A nanobody against a FeoA family protein

The target was a FeoA family protein from Paracoccaceae.

Target sequence: MSPHFQPLALSPTGASVAVAALIGGREMQRRMTELGIVVGRELRVIRGGSAGPLVVAVGETRLALGQELSRKILVTIAP

Starting nanobody, numbered sequentially along the chain: QVQLVESGGGSVQAGGSLRLSCAASGSLSNVVIFGWFRQAPGKEREGVAALLVSTGRTYYANSVKGRFTVSLDNAKNTVYLQMNSLKPEDTALYYCAALTANSKGTSYEEMFQYWGQGTQVTVSA

Folding the sequences together gives this model.
Amino acid sequence: MSPHFQPLALSPTGASVAVAALIGGREMQRRMTELGIVVGRELRVIRGGSAGPLVVAVGETRLALGQELSRKILVTIAP
Amino acid sequence: QVQLVESGGGSVQAGGSLRLSCAASGSLSNVVIFGWFRQAPGKEREGVAALLVSTGRTYYANSVKGRFTVSLDNAKNTVYLQMNSLKPEDTALYYCAALTANSKGTSYEEMFQYWGQGTQVTVSA
Repeated sequence: MSPHFQPLALSPTGASVAVAALIGGREMQRRMTELGIVVGRELRVIRGGSAGPLVVAVGETRLALGQELSRKILVTIAP
Repeated sequence: QVQLVESGGGSVQAGGSLRLSCAASGSLSNVVIFGWFRQAPGKEREGVAALLVSTGRTYYANSVKGRFTVSLDNAKNTVYLQMNSLKPEDTALYYCAALTANSKGTSYEEMFQYWGQGTQVTVSA
């Protein structure tokens, strides 16, 4: 019954999510865009970040994201 | 620091409408999400609606989708929850809350650092 969006940092292993927003300055948003993390992009959580870097698949590419950065990427559950 | 003050609660009959207001003040530049939560007697507090400040996108719990609308008036720094077609099961204490960029919570609700005092909504059959 929770609202449909949350920080990526809270996503469990195996979740499929879609990027809803990037919360950061222009440089952070530019860096994420270069890595393919843009509004609307579907991400698959390979390993949740409960104690370390969160690992996501962006298409065929896998990225490790630190906790601070993954809190600044808001996602929704992918349909 | 963010202060939130709810108002607009009251009693209505089923089918009626109410509009809740949440006046926000303080250091608002770090607020990412304004959310509405509710807690009925004997139940866990649950998220009802949310608004992403940067884009204005809104999200709703399935139980209220189509009946409730959250909005933000930036000029007044006031968040609204328009509640239509109210049902007895909507009876609860309603809270306004803010999630900031510096949140460290481990659940969606825990990530909301600032909370209002709550305003009661009572819907009679």

Every structure and outcome here reflects how a structure prediction model saw the interface, and none was measured in a laboratory.

The first variant combined Val32→Gln and Ile33→Thr in the nanobody's CDR1, and it ranked worse than the starting design. Val32 had rested against the target's Ile23, and Ile33 against the target's Phe5, both hydrophobic loop residues. After the replacements, the model could not place the nanobody with confidence. Polar side chains probably made poorer partners for these nonpolar surfaces, although the loss could not be assigned to either replacement. The starting design remained the current lead.

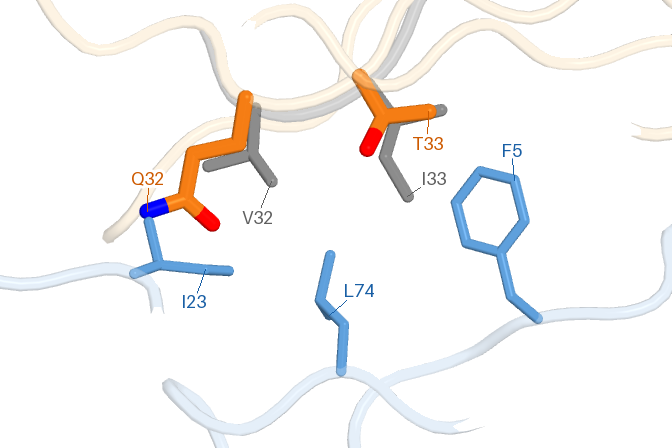
Val32→Gln and Ile33→Thr laid onto the earlier pose near target Phe5, Ile23 and Leu74, with old side chains gray, new ones orange and target residues blue. Only one of the repeated predictions is pictured each time, with dashes for its possible hydrogen bonds; the discussion ignores those that don't recur across predictions.

Ser107→Asn, in CDR3, was predicted to be neutral. The serine had only grazed the target's Leu10, and the asparagine grazed both Leu10 and Pro7. Exchanging small polar residues at the edge of an interface often matters little, since neither buries much surface. Ser107 was kept.

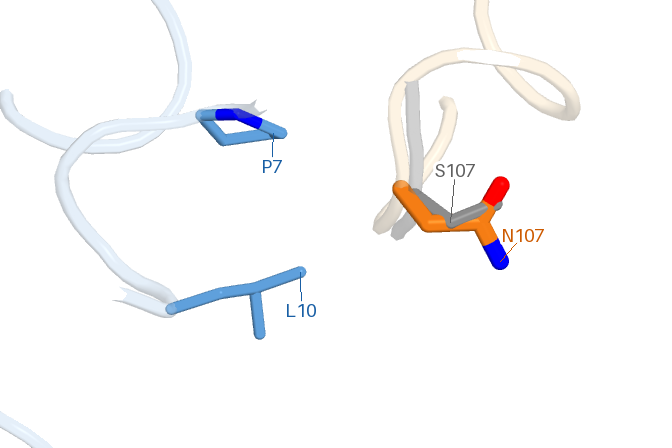
Ser107→Asn beside target Pro7 and Leu10, with the old binder laid onto the new pose.

With Ile33→Phe, predicted affinity fell. The isoleucine's contact with the target's Phe5 gave way to an uncertain binding arrangement. Phenylalanine is also hydrophobic, so greasiness alone was evidently not enough here, and its larger, rigid ring may not have fitted the available space. The current lead was unchanged.

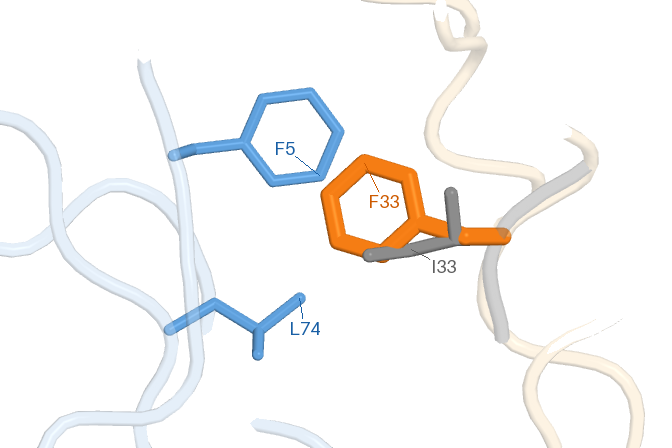
Ile33→Phe laid onto the earlier pose, near target Phe5 and Leu74.

The next variant carried Ala101→Ile and Thr106→Trp, both in CDR3, and was predicted to bind better. Ala101 had made no consistent contact, whereas the isoleucine reached the target's Ile23 and Gly24. Thr106 had just brushed the target's Leu10, whereas the tryptophan lay across Ala9, Leu10, Gln67 and Arg71, all in helices. A broad indole ring can cover both hydrophobic side chains and the aliphatic stems of glutamine and arginine. The added buried surface plausibly outweighed a lost contact between the nanobody's Tyr59 and the target's Thr76, though each replacement's share was unknown. This variant became the current lead.

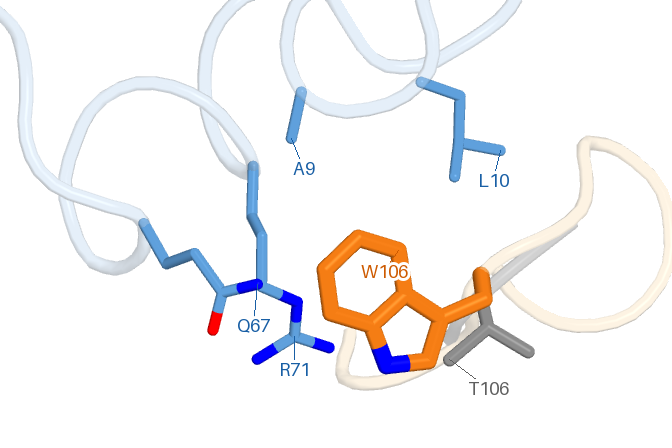
Thr106→Trp with target Ala9, Leu10, Gln67 and Arg71, the old binder laid onto the new pose.

Leu52→Lys, in CDR2, was predicted to be strongly deleterious. The leucine had made only light contact with Ala20 and Ala21 on a target strand, yet with lysine the model found no dependable pose. Alanines offer nothing to compensate a charge, so the cost may have come from pushing an amino group against a nonpolar surface. The replacement was dropped.

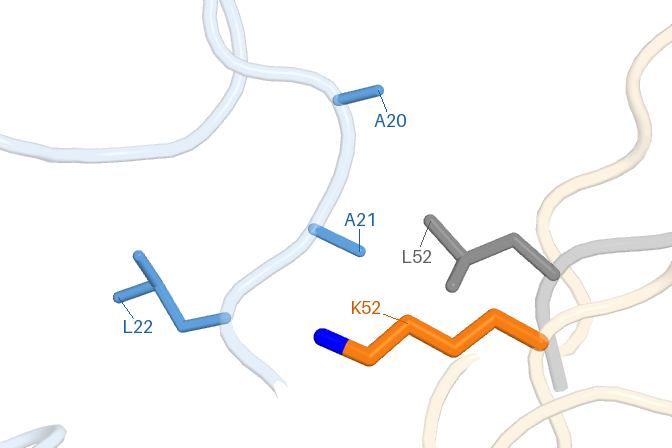
Leu52→Lys near target Ala20, Ala21 and Leu22.

Predicted affinity was essentially unchanged by Lys104→Ala in CDR3. The lysine had skimmed the target's Arg71, and the alanine skimmed Arg71 and Lys72. The nanobody's Ser103 gained a backbone hydrogen bond with the target's Lys72, while its Ile101 lost contact with Ile23. Removing a positive charge beside two others might have been expected to help, but any benefit was apparently small or offset. Lys104 stayed.

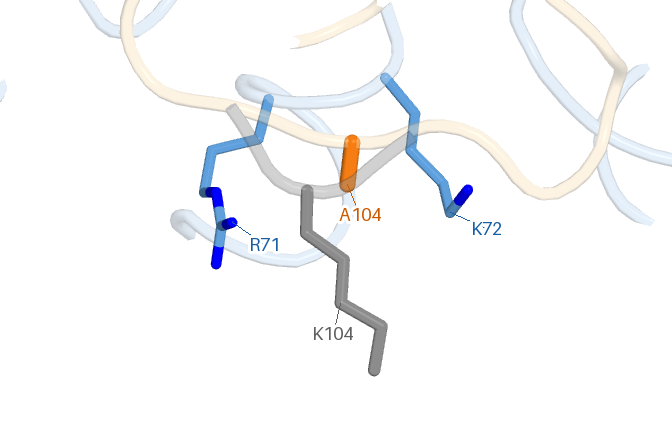
Lys104→Ala beside target Arg71 and Lys72.

Tyr108→Arg, also in CDR3, ranked worse. The tyrosine had sat against the target's Phe5, while the arginine made only glancing contacts with Ser2, His4, Phe5 and Gln6. The nanobody's Tyr59 regained the target's Thr76, but Ile101 lost Ile23. A flexible, charged side chain was probably a poor substitute for one aromatic ring nestled against another, and the current lead kept its tyrosine.

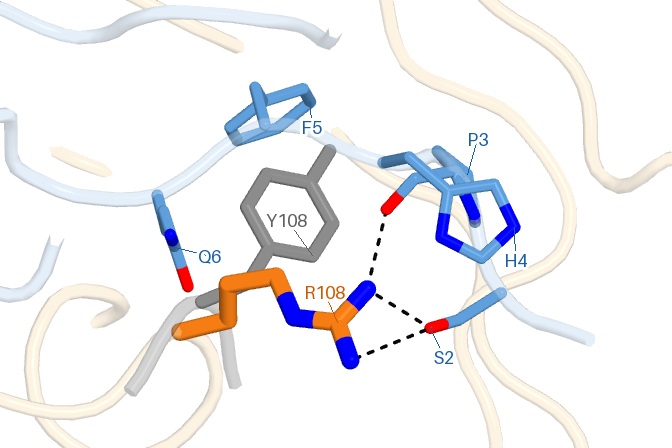
Tyr108→Arg alongside target residues Ser2 through Gln6, including Phe5.

Predicted affinity rose when Leu52→Ile and Tyr59→Leu were made together in CDR2. Ile52 settled against the target's Ala20, which the leucine had hardly reached. Leu59 retained the tyrosine's contact with the target's Phe5 and added His4 and Thr76. In CDR3, the nanobody's Leu99, Met111 and Phe112 all gained contact with Phe5 too. The reshaped CDR2 seemed to let the nanobody close more snugly around that ring. Both replacements entered the current lead.

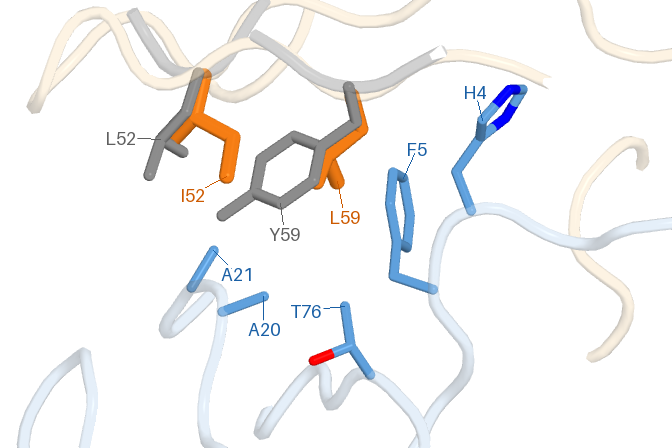
Tyr59→Leu and Leu52→Ile with target His4, Phe5, Ala20, Ala21 and Thr76.

The reversion Ile52→Leu was predicted to bind worse. The leucine leaned on the target's Ala21 instead of Ala20. Elsewhere, the nanobody's Leu59 lost the target's Thr76, and Leu99 and Met111 lost Phe5. This variant isolated position 52 and showed that isoleucine contributed in its own right, at least alongside Leu59. Because the two side chains are isomers, shape was the likely cause, with branching close to the backbone perhaps seating the loop better. Ile52 was retained.

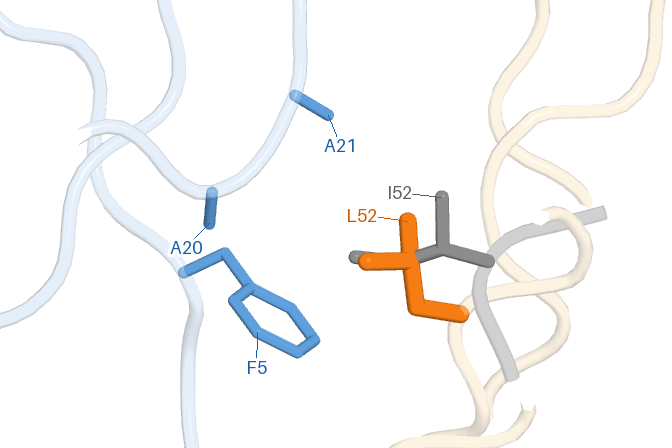
Ile52→Leu near target Phe5, Ala20 and Ala21.

For Gly105→Ser with Met111→Ile, both in CDR3, predicted affinity was much lower. Gly105 had formed a backbone hydrogen bond with the target's Arg71, and Met111 had lain against Phe5, Pro7 and Leu74. The variant had no reliable placement on the target. Glycine permits backbone angles that serine disfavors, and isoleucine is bulkier near the backbone than methionine, so either could have disturbed the loop. Neither was carried forward.

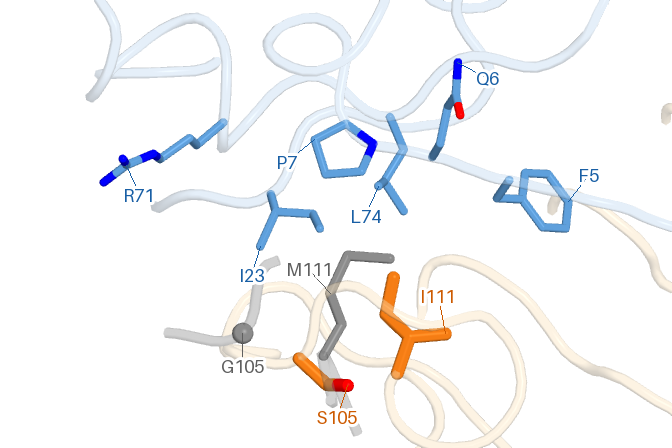
Met111→Ile and Gly105→Ser, with target residues including Phe5, Pro7, Arg71 and Leu74.

Another variant paired Ile33→Gly in CDR1 with Met111→Leu in CDR3, and it ranked far worse. Glycine made no lasting contact where Ile33 had met the target's Phe5. Leu111 kept the methionine's contact with Pro7 but touched Ile23 in place of Phe5 and Leu74. The nanobody shifted on the target: its Ser54 hydrogen-bonded to Gln29, and its Arg57 bonded to the Ala20 backbone and rested against Val39. Meanwhile, its Ile52, Leu59 and Leu99 lost the target's Ala20, Thr76 and Phe5, respectively. A cavity left at position 33 could have loosened the grip on Phe5, but this pair alone could not establish that. The current lead stood.

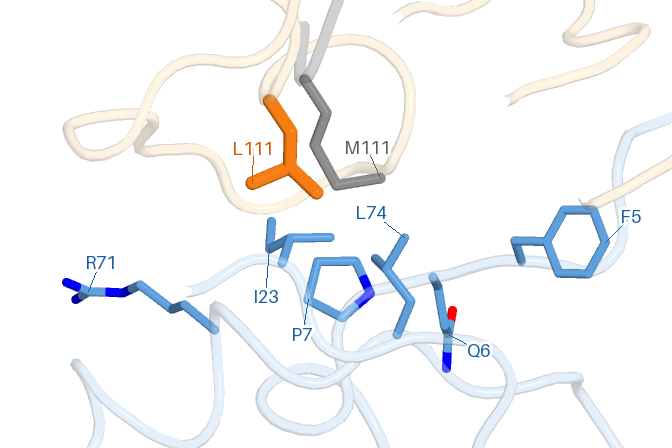
Met111→Leu, with target residues including Phe5, Pro7, Ile23 and Leu74.

Asn30→Asp, in CDR1, was predicted to be beneficial. Neither residue touched the target consistently. Elsewhere, the nanobody's Tyr108 gained the target's Ser2, and Leu59 lost Thr76. These contacts did not explain the improvement, and an effect of the new charge on loop conformation or long-range attraction was only a possibility. Asp30 joined the current lead.

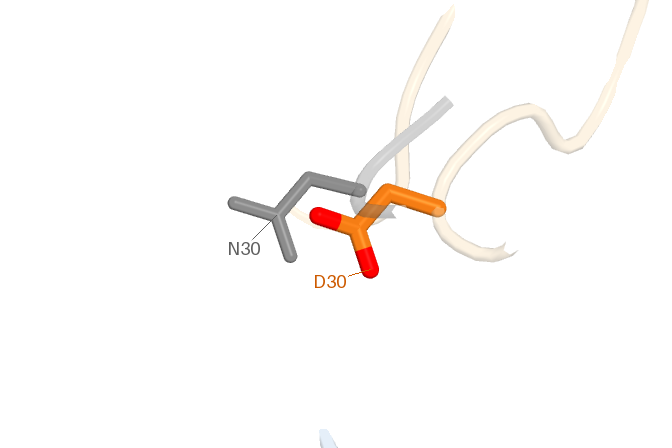
Asn30→Asp, with no target residue close enough to be drawn.

Made by itself, Met111→Leu gave higher predicted affinity. In the current lead the methionine had contacted the target's Phe5 and Pro7, and the leucine kept both while also reaching Leu74. Its compact, forked end may have filled this hydrophobic recess better, with less flexibility to lose on binding. The result also pointed to Ile33→Gly as the likelier cause of the earlier pair's poor ranking, although Asp30 had been added since. Leu111 was carried forward.

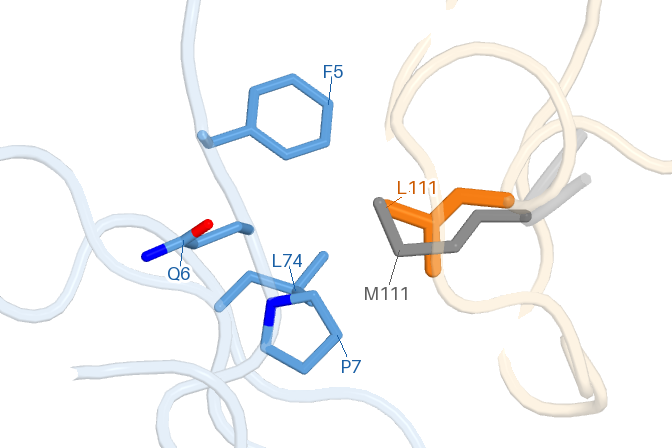
Met111→Leu with target Phe5, Gln6, Pro7 and Leu74.

Leu111→Glu caused predicted affinity to fall sharply. The leucine had been surrounded by the target's Phe5, Pro7 and Leu74, and with glutamate the model could no longer settle on a binding mode. Burying a carboxylate among such residues would strip away its water without supplying polar partners, which probably accounted for the loss. The current lead kept Leu111.

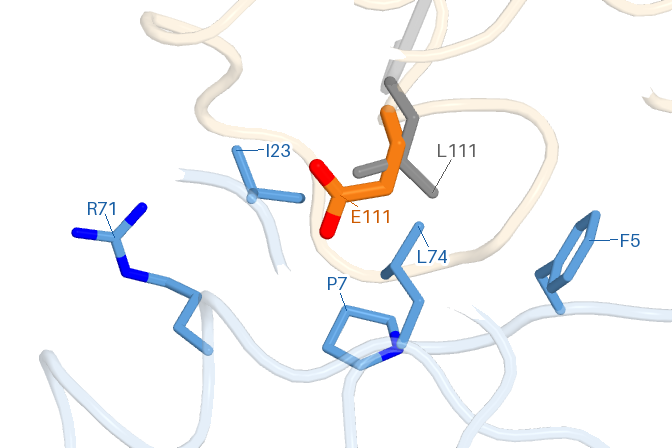
Leu111→Glu, with target residues including Phe5, Pro7, Arg71 and Leu74.

The CDR3 pair Ile101→Gly and Trp106→Thr was predicted to bind far worse. Ile101 had made a backbone-to-backbone hydrogen bond with the target's Gly24, while the glycine merely brushed Ile23 and Lys72. Trp106 had covered the target's Pro7, Ala9, Leu10, Gln67 and Arg71, while threonine scarcely reached Leu10. The nanobody's Ala50 gained contact with Phe5, but Leu99 and Phe112 lost it, and Leu111 lost Leu74. A floppier loop and a smaller buried surface could both have contributed. Neither replacement was kept.

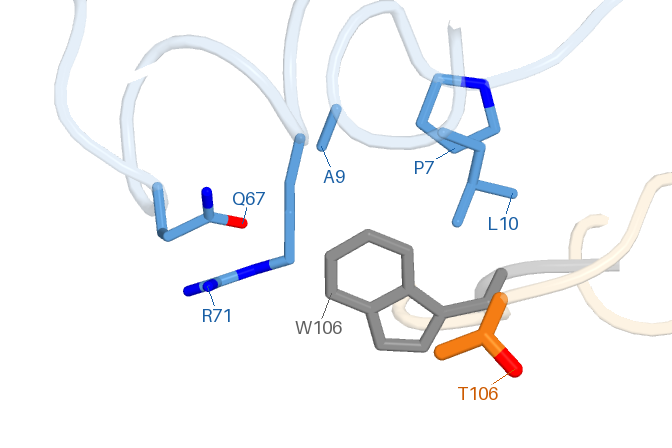
Trp106→Thr with target Pro7, Ala9, Leu10, Gln67 and Arg71.

Leu99→Ile together with Trp106→Thr ranked far below the current lead. Leu99 had touched the target's Phe5 and Leu74, and the isoleucine held only Phe5. Threonine again reduced the tryptophan's broad footprint to a faint contact with the target's Leu10. That looked like the larger structural loss, though a cost from Ile99 could not be excluded. The variant was set aside.

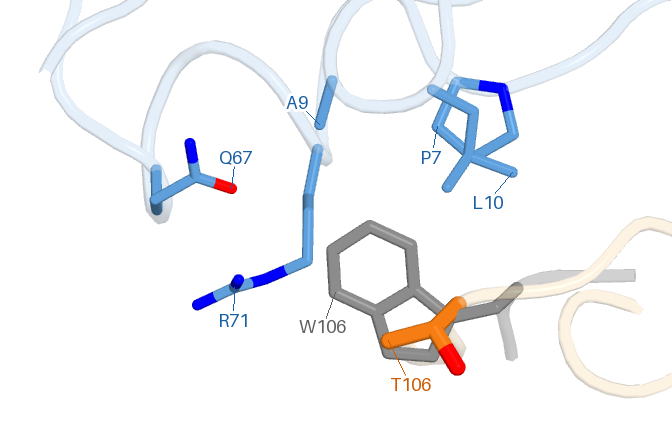
Trp106→Thr shown against target Pro7, Ala9, Leu10, Gln67 and Arg71.

Combining Ser103→Phe with Trp106→Thr in CDR3 was predicted to be strongly deleterious. Ser103 had formed a backbone hydrogen bond with the target's Arg71. The phenylalanine instead lay against Pro7, Leu10 and Arg71, part of the tryptophan's former patch, while Thr106 had no persistent contact. The pose moved, bringing the nanobody's Ala50 onto the target's Phe5 and Ile52 onto Ala21. Its Leu99 lost Phe5 and Leu74, and Ile101 lost the bond to Gly24. A ring supplied from another position thus did not make up for the tryptophan. Trp106→Thr was never tried alone, but its presence in three much poorer variants suggested that Trp106 was a major anchor. The current lead was retained.

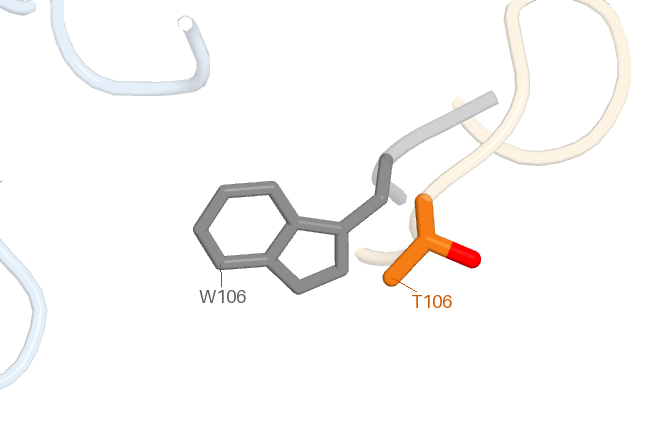
Trp106→Thr with the old binder laid onto the new pose and no target residue close enough to be drawn.

The best design overall was therefore the variant that added Met111→Leu to Asn30→Asp, Leu52→Ile, Tyr59→Leu, Ala101→Ile and Thr106→Trp. It ranked far better than the starting nanobody, and its interface was predicted with confidence.

Final sequence: QVQLVESGGGSVQAGGSLRLSCAASGSLSDVVIFGWFRQAPGKEREGVAALIVSTGRTLYANSVKGRFTVSLDNAKNTVYLQMNSLKPEDTALYYCAALTINSKGWSYEELFQYWGQGTQVTVSA

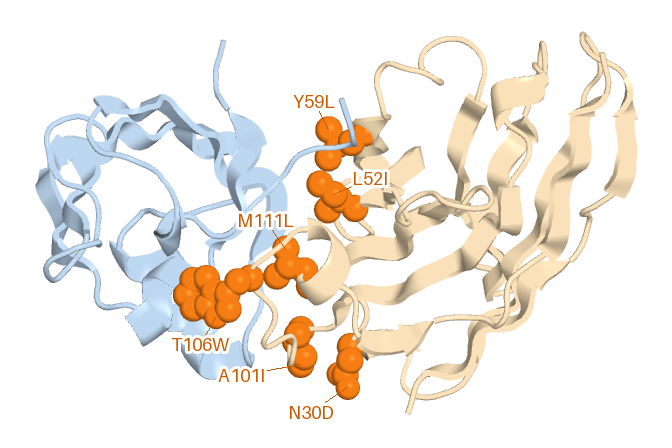
The whole final complex, with the target pale blue, the binder pale orange and side chains that differ from the start as orange spheres.

Taken together, the predictions favored a binder that enclosed the target's Phe5 in well-fitted, largely nonpolar side chains: the nanobody's Ile33, Leu59, Leu99, Tyr108, Leu111 and Phe112. Leucine was the preferred residue tried at 111, where it also met the target's Pro7 and Leu74. A second anchor was a large aromatic at 106, with tryptophan spanning the target's Pro7, Ala9, Leu10, Gln67 and Arg71. Around these, the favored design placed Ile52 against the target's Ala20 and Val32 against Ile23, with backbone hydrogen bonds from Ile101 to the target's Gly24 and from Ser103 and Lys104 to Arg71. Aspartate was preferred at 30 for unclear reasons, while 104 and 107 tolerated the replacements tried.

The predictions argued against charged side chains at nanobody positions 52, 108 and 111, and against phenylalanine at 33. With less certainty, because the replacements came in pairs, they also argued against shrinking Ile33 or Trp106, making 32 and 33 polar, or disturbing the CDR3 backbone at 101, 103 and 105. Hydrophobic character was favored at the core, but shape mattered as well: isoleucine ranked above leucine at 52, and leucine above methionine at 111.